Design review of a nanobody against a Chloroflexota glutaredoxin family protein

The site on this glutaredoxin family protein from Chloroflexota offers a binder little charge to pair with. It is built largely from leucine, alanine, glycine and proline, with a tyrosine and a few other polar side chains, spread across strand, helix and loop. The chemical problem is to recognize that mostly nonpolar surface specifically, here with a nanobody of 125 residues. Every structure and outcome described is a computational prediction, and none has been measured.

Target sequence: MMQVTLYSKPGCMLCDELKAILTELQAELDELELTINERNIEADAEDFARYRYLIPVLDLEEGGLLYPPHTWATVRNALIAAHRQAS

Starting nanobody: QVQLVESGGGSVQAGGSLRLSCAASGQTDDILTMGWFRQAPGKEREGVAALLIYYGITYYADSVKGRFTVSLDNAKNTVYLQMNSLKPEDTALYYCAAAHAAYAPGLTEGYYDYWGQGTQVTVSA

Backbone model:
Amino acid sequence: MMQVTLYSKPGCMLCDELKAILTELQAELDELELTINERNIEADAEDFARYRYLIPVLDLEEGGLLYPPHTWATVRNALIAAHRQAS
Amino acid sequence: QVQLVESGGGSVQAGGSLRLSCAASGQTDDILTMGWFRQAPGKEREGVAALLIYYGITYYADSVKGRFTVSLDNAKNTVYLQMNSLKPEDTALYYCAAAHAAYAPGLTEGYYDYWGQGTQVTVSA
Repeated sequence: MMQVTLYSKPGCMLCDELKAILTELQAELDELELTINERNIEADAEDFARYRYLIPVLDLEEGGLLYPPHTWATVRNALIAAHRQAS
Repeated sequence: QVQLVESGGGSVQAGGSLRLSCAASGQTDDILTMGWFRQAPGKEREGVAALLIYYGITYYADSVKGRFTVSLDNAKNTVYLQMNSLKPEDTALYYCAAAHAAYAPGLTEGYYDYWGQGTQVTVSA
């Protein structure tokens, strides 16, 4: 089971695009058993201070942080690399 | 698609300085991270420094913080590693790496798409 966190906010078009990429990859790479947790940075002062100019940010936990720009290919490679590192 | 060529390695006494260069050529427009790695004899390759190009953010391994500085010359598509206060423990083959993703802290080799052949740095006591 692999968990990732998407740091986002309401009305963020790029955040919606990354979420769509993640949802597609979740189905395609079912061996990862990917769980996507979404966090609204406006709900937490520390998150807002840290990510306000960086969203959407993908937190791969032990795999680190993936900053914009995001593409299907870069997100896919990051998920696979993070999974291999955790093995 | 992207070729990386390191240079600037050599031999130096402890306390000395060297500057490594990594010239990138090919389709470099969508490279978002440049990193430096090293492999000492009998050890695994480890991340040394990384630069997230668009954001200008740098990361360093604890063992080199305050001594090494990574920088970029956009006009020359060249990344530098300035190594000061060198120690014998810094002796290693140093590799340049590049990635299409902006990965933080950029010190994990599995995220990099392109690698140079390495340049040797030898620090004598």

Residues are numbered sequentially along each chain, without an antibody numbering scheme. In the starting model, the binder's CDR3 runs beside a target strand, where binder Ala102 and Ala104 form backbone hydrogen bonds with target Tyr67 and Leu65, respectively. In the same loop, Ala101 meets target Thr74, Tyr103 lies against target Leu66, and Tyr111 reaches from target Gly63 to a helix. Binder Leu32 in CDR1, with Leu52 and Tyr55 in CDR2, covers the target patch formed by Leu54, Tyr67, Pro68 and Pro69. This design is the initial running best.

Glutamate in place of Gly110, together with phenylalanine in place of Tyr111, is predicted to render the binder neither more nor less potent at binding the target. Both positions lie in CDR3. The glutamate only grazes target Ala81, as the glycine does. Phenylalanine lacks the tyrosine hydroxyl and gives up the hydrogen bond to the backbone of target Gly63, but it stays against target Gly63, Ala78 and Ala81 and adds Leu60 and Ala82. The bond may be worth little, or the wider nonpolar contact may offset its loss. Neither mutation is kept.

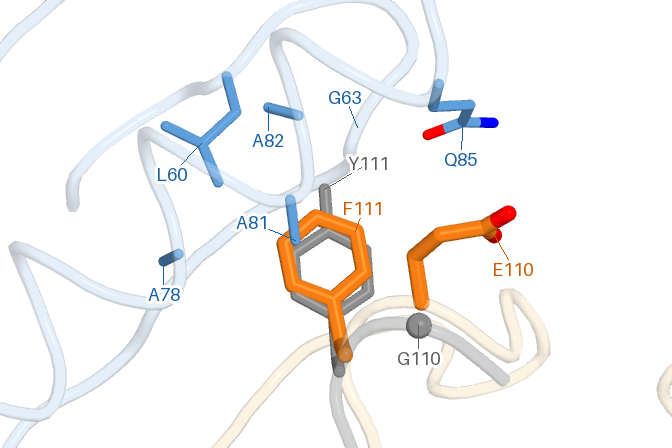
Glutamate in place of Gly110 and phenylalanine in place of Tyr111 near target Leu60, Gly63, Ala78, Ala81 and Ala82, with old side chains gray, new ones orange and target residues blue. Here and below, any dashes link polar atoms that lie close in one sampled model; the description keeps to bonds found in a majority of the models.

If the binder takes on aspartate in place of Tyr103 and phenylalanine in place of Tyr111, its engagement with the target is expected to be severely impaired. In the running best, binder Tyr103 rests on target Leu66. The variant cannot be placed reliably, so its contacts are unknown. Since the previous variant tolerates the same phenylalanine, suspicion falls on the aspartate, which would bring a short, charged side chain to a leucine that an aromatic ring otherwise covers.

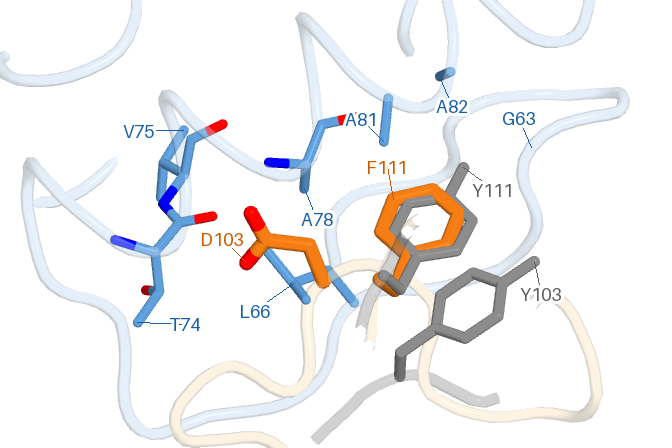
Aspartate in place of Tyr103 and phenylalanine in place of Tyr111, overlaid on the earlier design's pose, with target Gly63, Leu66, Ala78 and Ala81.

With proline in place of Tyr55 and asparagine in place of Gly110, predicted affinity for the target is greatly worsened. Binder Tyr55 ordinarily lies against target Leu54, Tyr67 and Pro68 and hydrogen bonds to the backbone of that proline, whereas binder Gly110 hardly reaches target Ala81. No dependable complex emerges for the variant. Proline removes the aromatic ring and restricts the CDR2 backbone, making it the more plausible cause, although the asparagine cannot be cleared.

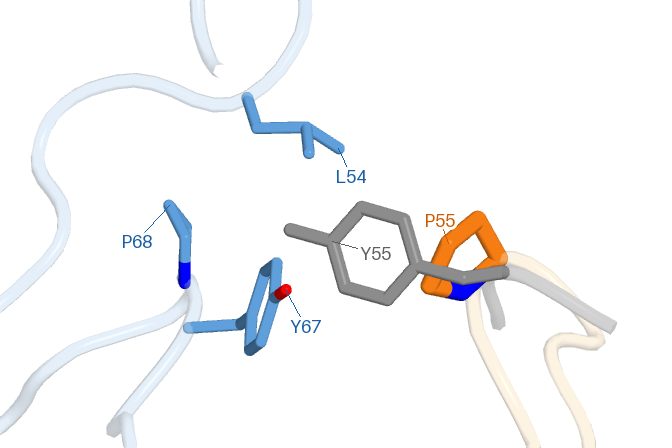
Proline in place of Tyr55, with target Leu54, Tyr67 and Pro68.

Threonine in place of Ala101 is, by prediction, a probable and large impairment. The alanine's methyl group sits against target Thr74, and with threonine there the model finds no convincing arrangement of the two proteins. Threonine branches at its first side-chain carbon, adding bulk close to the backbone. That may crowd the target or disturb the adjoining stretch of CDR3 that pairs with the strand.

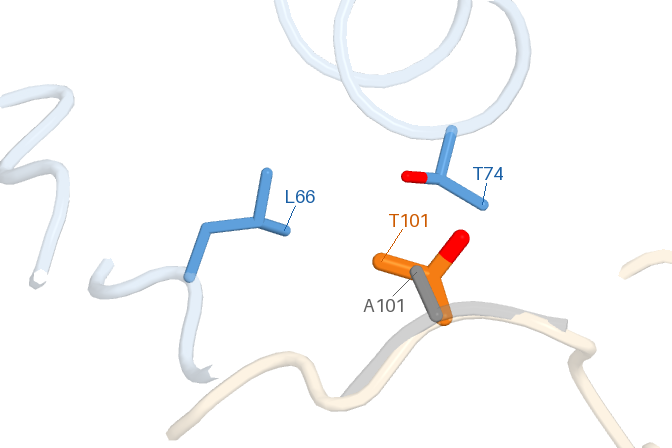
Threonine in place of Ala101, with target Leu66 and Thr74.

Carrying isoleucine in place of Tyr111, the nanobody is predicted to bind about as well as the running best. The tyrosine's hydrogen bond to target Gly63 and its close contacts with target Gly63, Ala78 and Ala81 give way to a faint touch on Ala81. That so much contact can go without evident cost suggests that this position contributes less than its appearance implies. The starting design remains the running best.

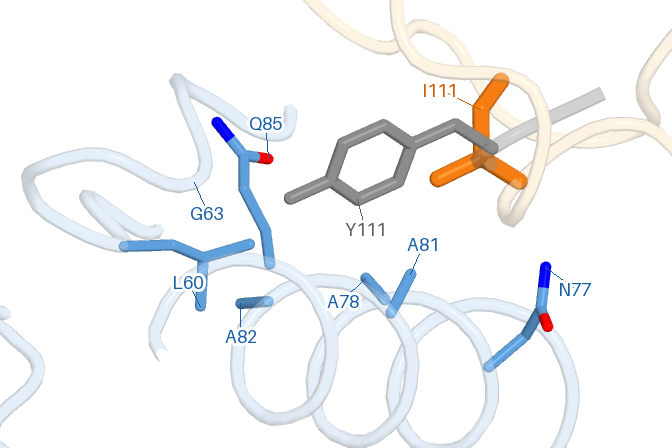
Isoleucine in place of Tyr111, with target Gly63, Ala78, Ala81 and their neighbors.

Phenylalanine in place of Gly110 leaves the binder's computed potency about where it was. Where glycine just brushes target Ala81, the new ring lies along target Ala81, Arg84 and Gln85. The added contact brings no clear benefit, perhaps because the long polar side chains there make a poor seat for a ring, and the mutation is not carried forward.

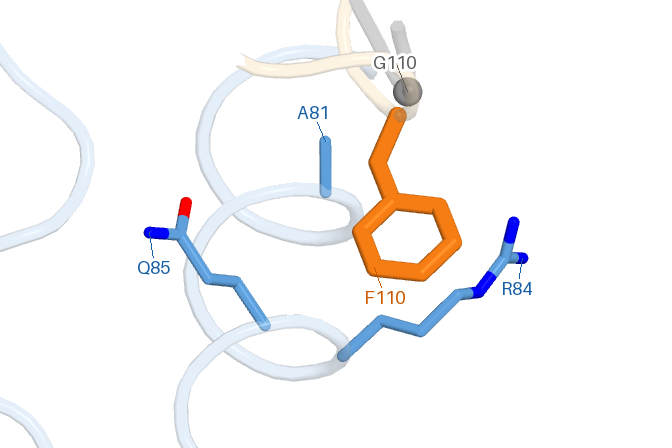
Phenylalanine in place of Gly110, with target Ala81, Arg84 and Gln85.

If the binder takes on valine in place of Tyr111, its modelled engagement with the target will likely be preserved. Like isoleucine, valine loses the hydrogen bond to target Gly63 and retains only a marginal contact with target Ala81. Elsewhere in CDR3, Thr108 settles against target Gln85, which may compensate a little. The two aliphatic variants imply that binder position 111 does not need a ring, though neither displaces the tyrosine.

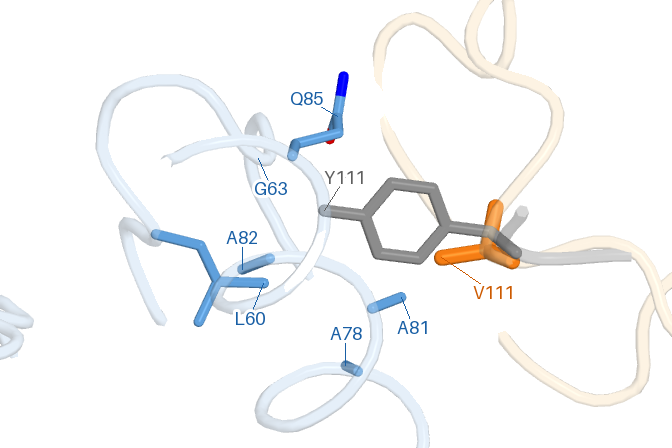
Valine in place of Tyr111, with target Gly63, Ala78, Ala81 and Gln85.

With tyrosine in place of Gly110, predicted affinity for the target is maintained. The glycine's slight contact with target Ala81 is exchanged for a ring resting on target Arg84 and Gln85, while binder Ala102 loses its packing against target Tyr67. As with phenylalanine, there appears to be room for a large side chain but little reward for it. Glycine stays.

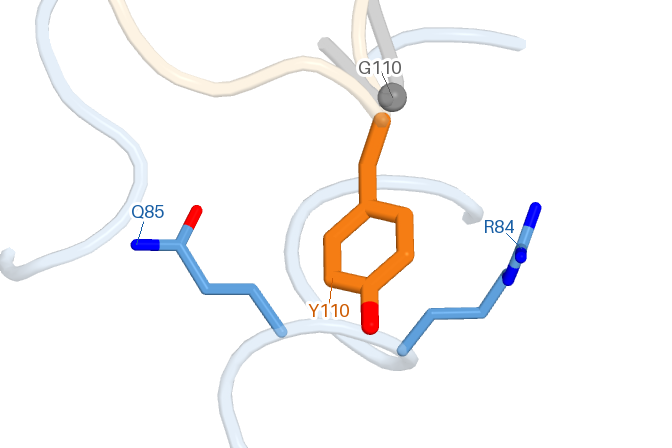
Tyrosine in place of Gly110, with target Arg84 and Gln85.

Proline in place of Ala104, combined with glycine in place of Thr108, amounts to a probable major impairment of computed binding. In the running best, binder Ala104 bonds to the backbone of target Leu65 and touches target Tyr67, while binder Thr108 only skims target Gln85. The variant yields no trustworthy pose. Proline has no amide hydrogen to donate and fits poorly into paired strands, so it could break the backbone pairing. Glycine may also loosen CDR3, and the two effects cannot be separated.

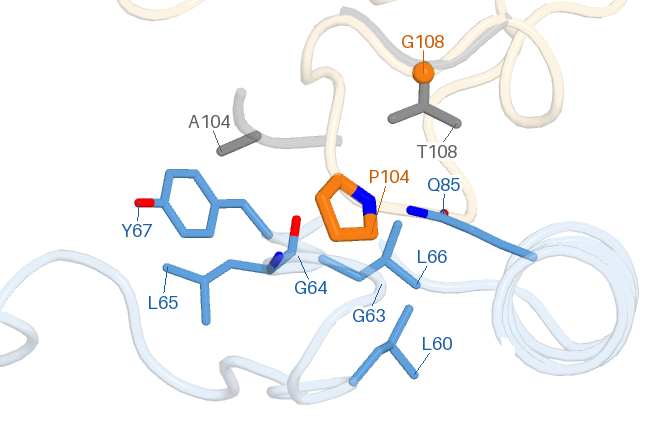
Proline in place of Ala104 and glycine in place of Thr108, overlaid on the earlier design's pose, with target Leu65, Leu66, Tyr67 and Gln85.

Carrying serine in place of Tyr103 and asparagine in place of Tyr111, the nanobody is predicted to be a far weaker binder than the running best. Small polar groups replace the ring on target Leu66 and the ring on target Gly63, Ala78 and Ala81, and the binder's placement becomes uncertain. Both variants that remove binder Tyr103 fare badly, which suggests that covering target Leu66 matters. Each also changes binder position 111, however, and asparagine there is never tested alone.

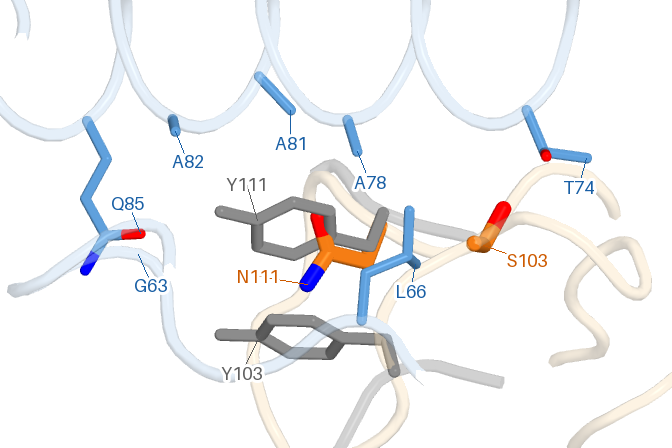
Serine in place of Tyr103 and asparagine in place of Tyr111, overlaid on the earlier design's pose, with target Gly63, Leu66, Ala78 and Ala81.

Arginine in place of Ala102 renders the binder much less potent in the prediction. The alanine both lies against target Tyr67 and pairs with it backbone to backbone, which requires the chains to approach closely. The arginine variant has no well-defined binding position to inspect. A reasonable inference is that its long, charged side chain cannot be housed at such close range without pushing CDR3 off the strand.

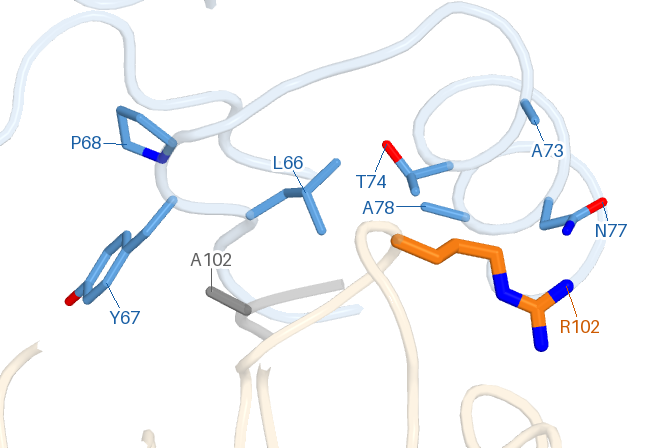
Arginine in place of Ala102, overlaid on the earlier design's pose, with target Leu66, Tyr67, Pro68 and Thr74.

If the binder takes on methionine in place of Leu32 and tryptophan in place of Tyr55, its engagement with the target is expected to be preserved. Methionine assumes the leucine's contact with target Pro69. Tryptophan reproduces the tyrosine's contacts with target Leu54, Tyr67 and Pro68, including the hydrogen bond to the Pro68 backbone, and binder Ile57 now reaches target Tyr67. Each replacement conserves the original chemistry, which probably explains the even result. Neither is adopted.

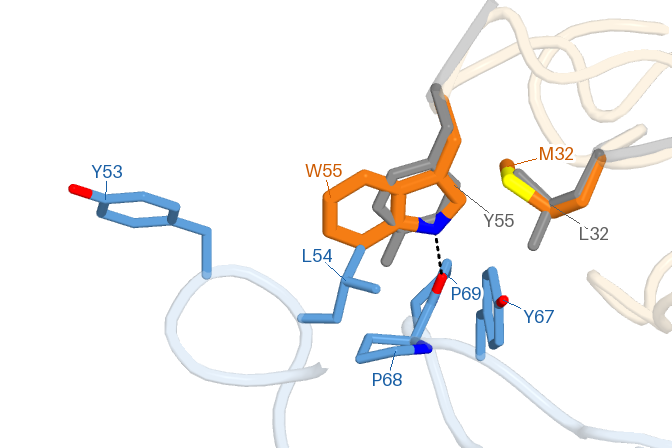
Methionine in place of Leu32 and tryptophan in place of Tyr55, with target Leu54, Tyr67, Pro68 and Pro69.

With tyrosine in place of Ala104, predicted affinity for the target is improved. The backbone hydrogen bond to target Leu65 and the contact with target Tyr67 both survive, and the larger residue now lies against Leu65 as well. Binder Tyr111 also gains contact with target Leu60 and Ala82. The ring seems to cover nonpolar strand surface that a methyl group cannot reach, without upsetting the pairing beneath it. This variant becomes the running best.

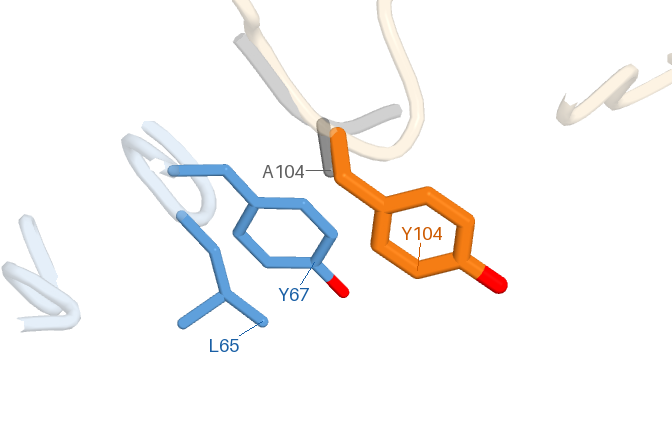
Tyrosine in place of Ala104, with target Leu65 and Tyr67.

Phenylalanine in place of Tyr104, along with aspartate in place of Gly110, is modelled as a probable severe impairment. In the running best, binder Tyr104 covers target Leu65 and Tyr67, and binder Gly110 scarcely meets target Ala81. The variant gives no reliable complex, and the old contacts do not explain why: the hydrogen bond at binder position 104 uses the backbone, which phenylalanine retains, and position 110 has tolerated glutamate. The missing hydroxyl, the aspartate or their combination could be responsible.

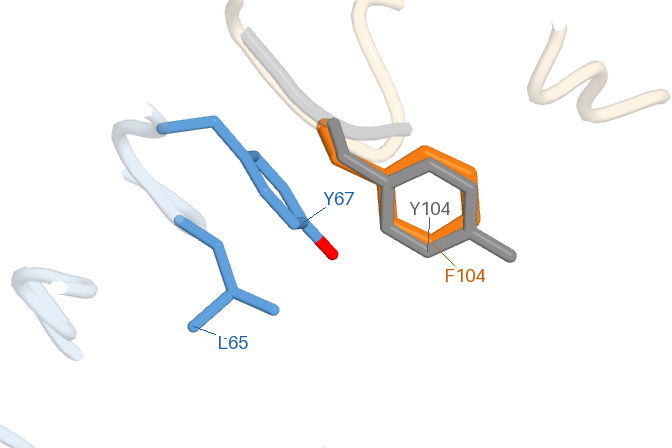
Phenylalanine in place of Tyr104, with target Leu65 and Tyr67.

Carrying valine in place of Ala101, the nanobody is predicted to be a weaker binder than the running best. Valine still meets target Thr74 and binder Ile57 gains contact with target Tyr67, but binder Tyr55 loses its packing against target Pro68, and binder Tyr103 loses a contact that the running best makes with target Ala78. Valine resembles threonine in shape but has no hydroxyl, so the two setbacks at this position point to branched bulk, which may shift how the binder sits. Alanine is retained.

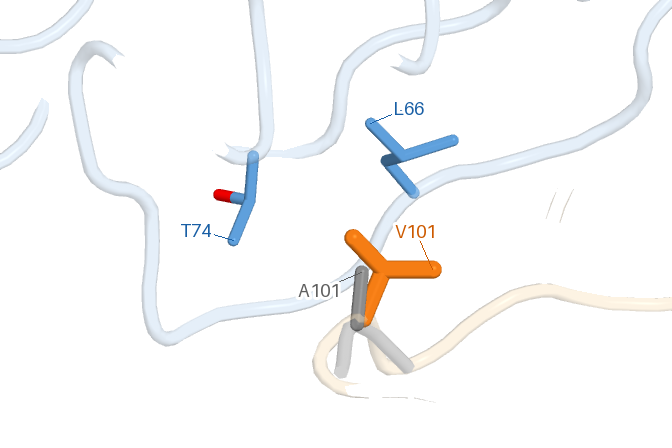
Valine in place of Ala101, with target Leu66 and Thr74.

Glycine in place of Tyr54, together with asparagine in place of His100, is predicted to render the binder more potent at binding the target. Binder position 54, in CDR2, has no consistent target contact before or after, and position 100, in CDR3, only brushes target Thr74 with either side chain. Binder Tyr55 even loses its packing against target Pro68, so the contacts do not account for the gain. An effect on loop shape is possible, but neither mutation can be credited alone. Both are carried forward.

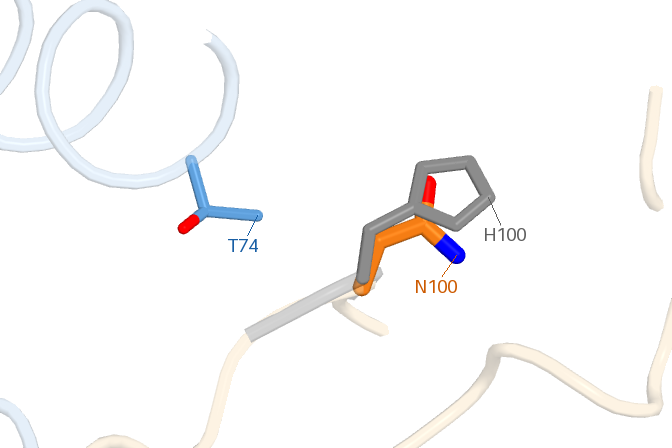
Asparagine in place of His100, with target Thr74.

The best design overall therefore has glycine in place of Tyr54, asparagine in place of His100 and tyrosine in place of Ala104. Its predicted binding is far better than that of the starting nanobody, although confidence in the modelled interface is only moderate.

Final nanobody: QVQLVESGGGSVQAGGSLRLSCAASGQTDDILTMGWFRQAPGKEREGVAALLIGYGITYYADSVKGRFTVSLDNAKNTVYLQMNSLKPEDTALYYCAAANAAYYPGLTEGYYDYWGQGTQVTVSA

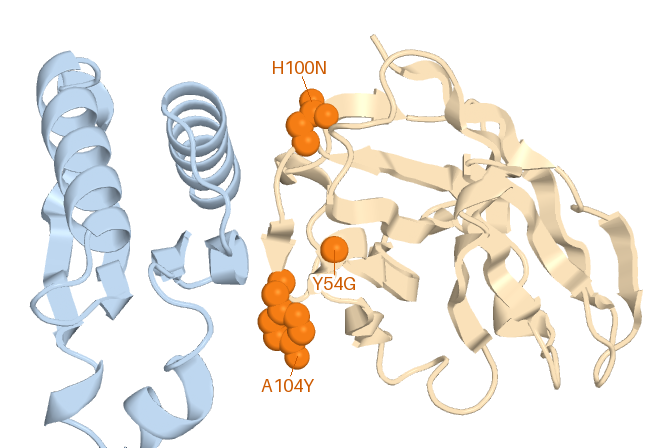
The whole final complex, with the target pale blue, the binder pale orange and the side chains that differ from the start shown as orange spheres.

The predictions favor a binder whose CDR3 pairs with the target strand, through backbone hydrogen bonds from binder positions 102 and 104 to target Tyr67 and Leu65. Along that stretch they favor small residues followed by aromatic ones: alanine at 101 against target Thr74, alanine at 102 against target Tyr67, tyrosine at 103 over target Leu66 and Ala78, and tyrosine at 104 over target Leu65 and Tyr67. Beside it, binder Leu52 rests on target Tyr67, position 32 accepts leucine or methionine against target Pro69, and position 55 suits tyrosine or tryptophan, aromatic residues able to hydrogen bond to the backbone of target Pro68. Binder Gly54 and Asn100 are favored as a pair, for reasons that remain unclear.

Binder positions 110 and 111 appear more permissive, since adding a ring at the first or trading the ring for an aliphatic group at the second changes little. The predictions argue against branched side chains at binder position 101 and arginine at 102. With less certainty, because these mutations come in pairs, they also argue against proline at 55 or 104, small polar or charged residues at 103, and phenylalanine at 104 combined with aspartate at 110.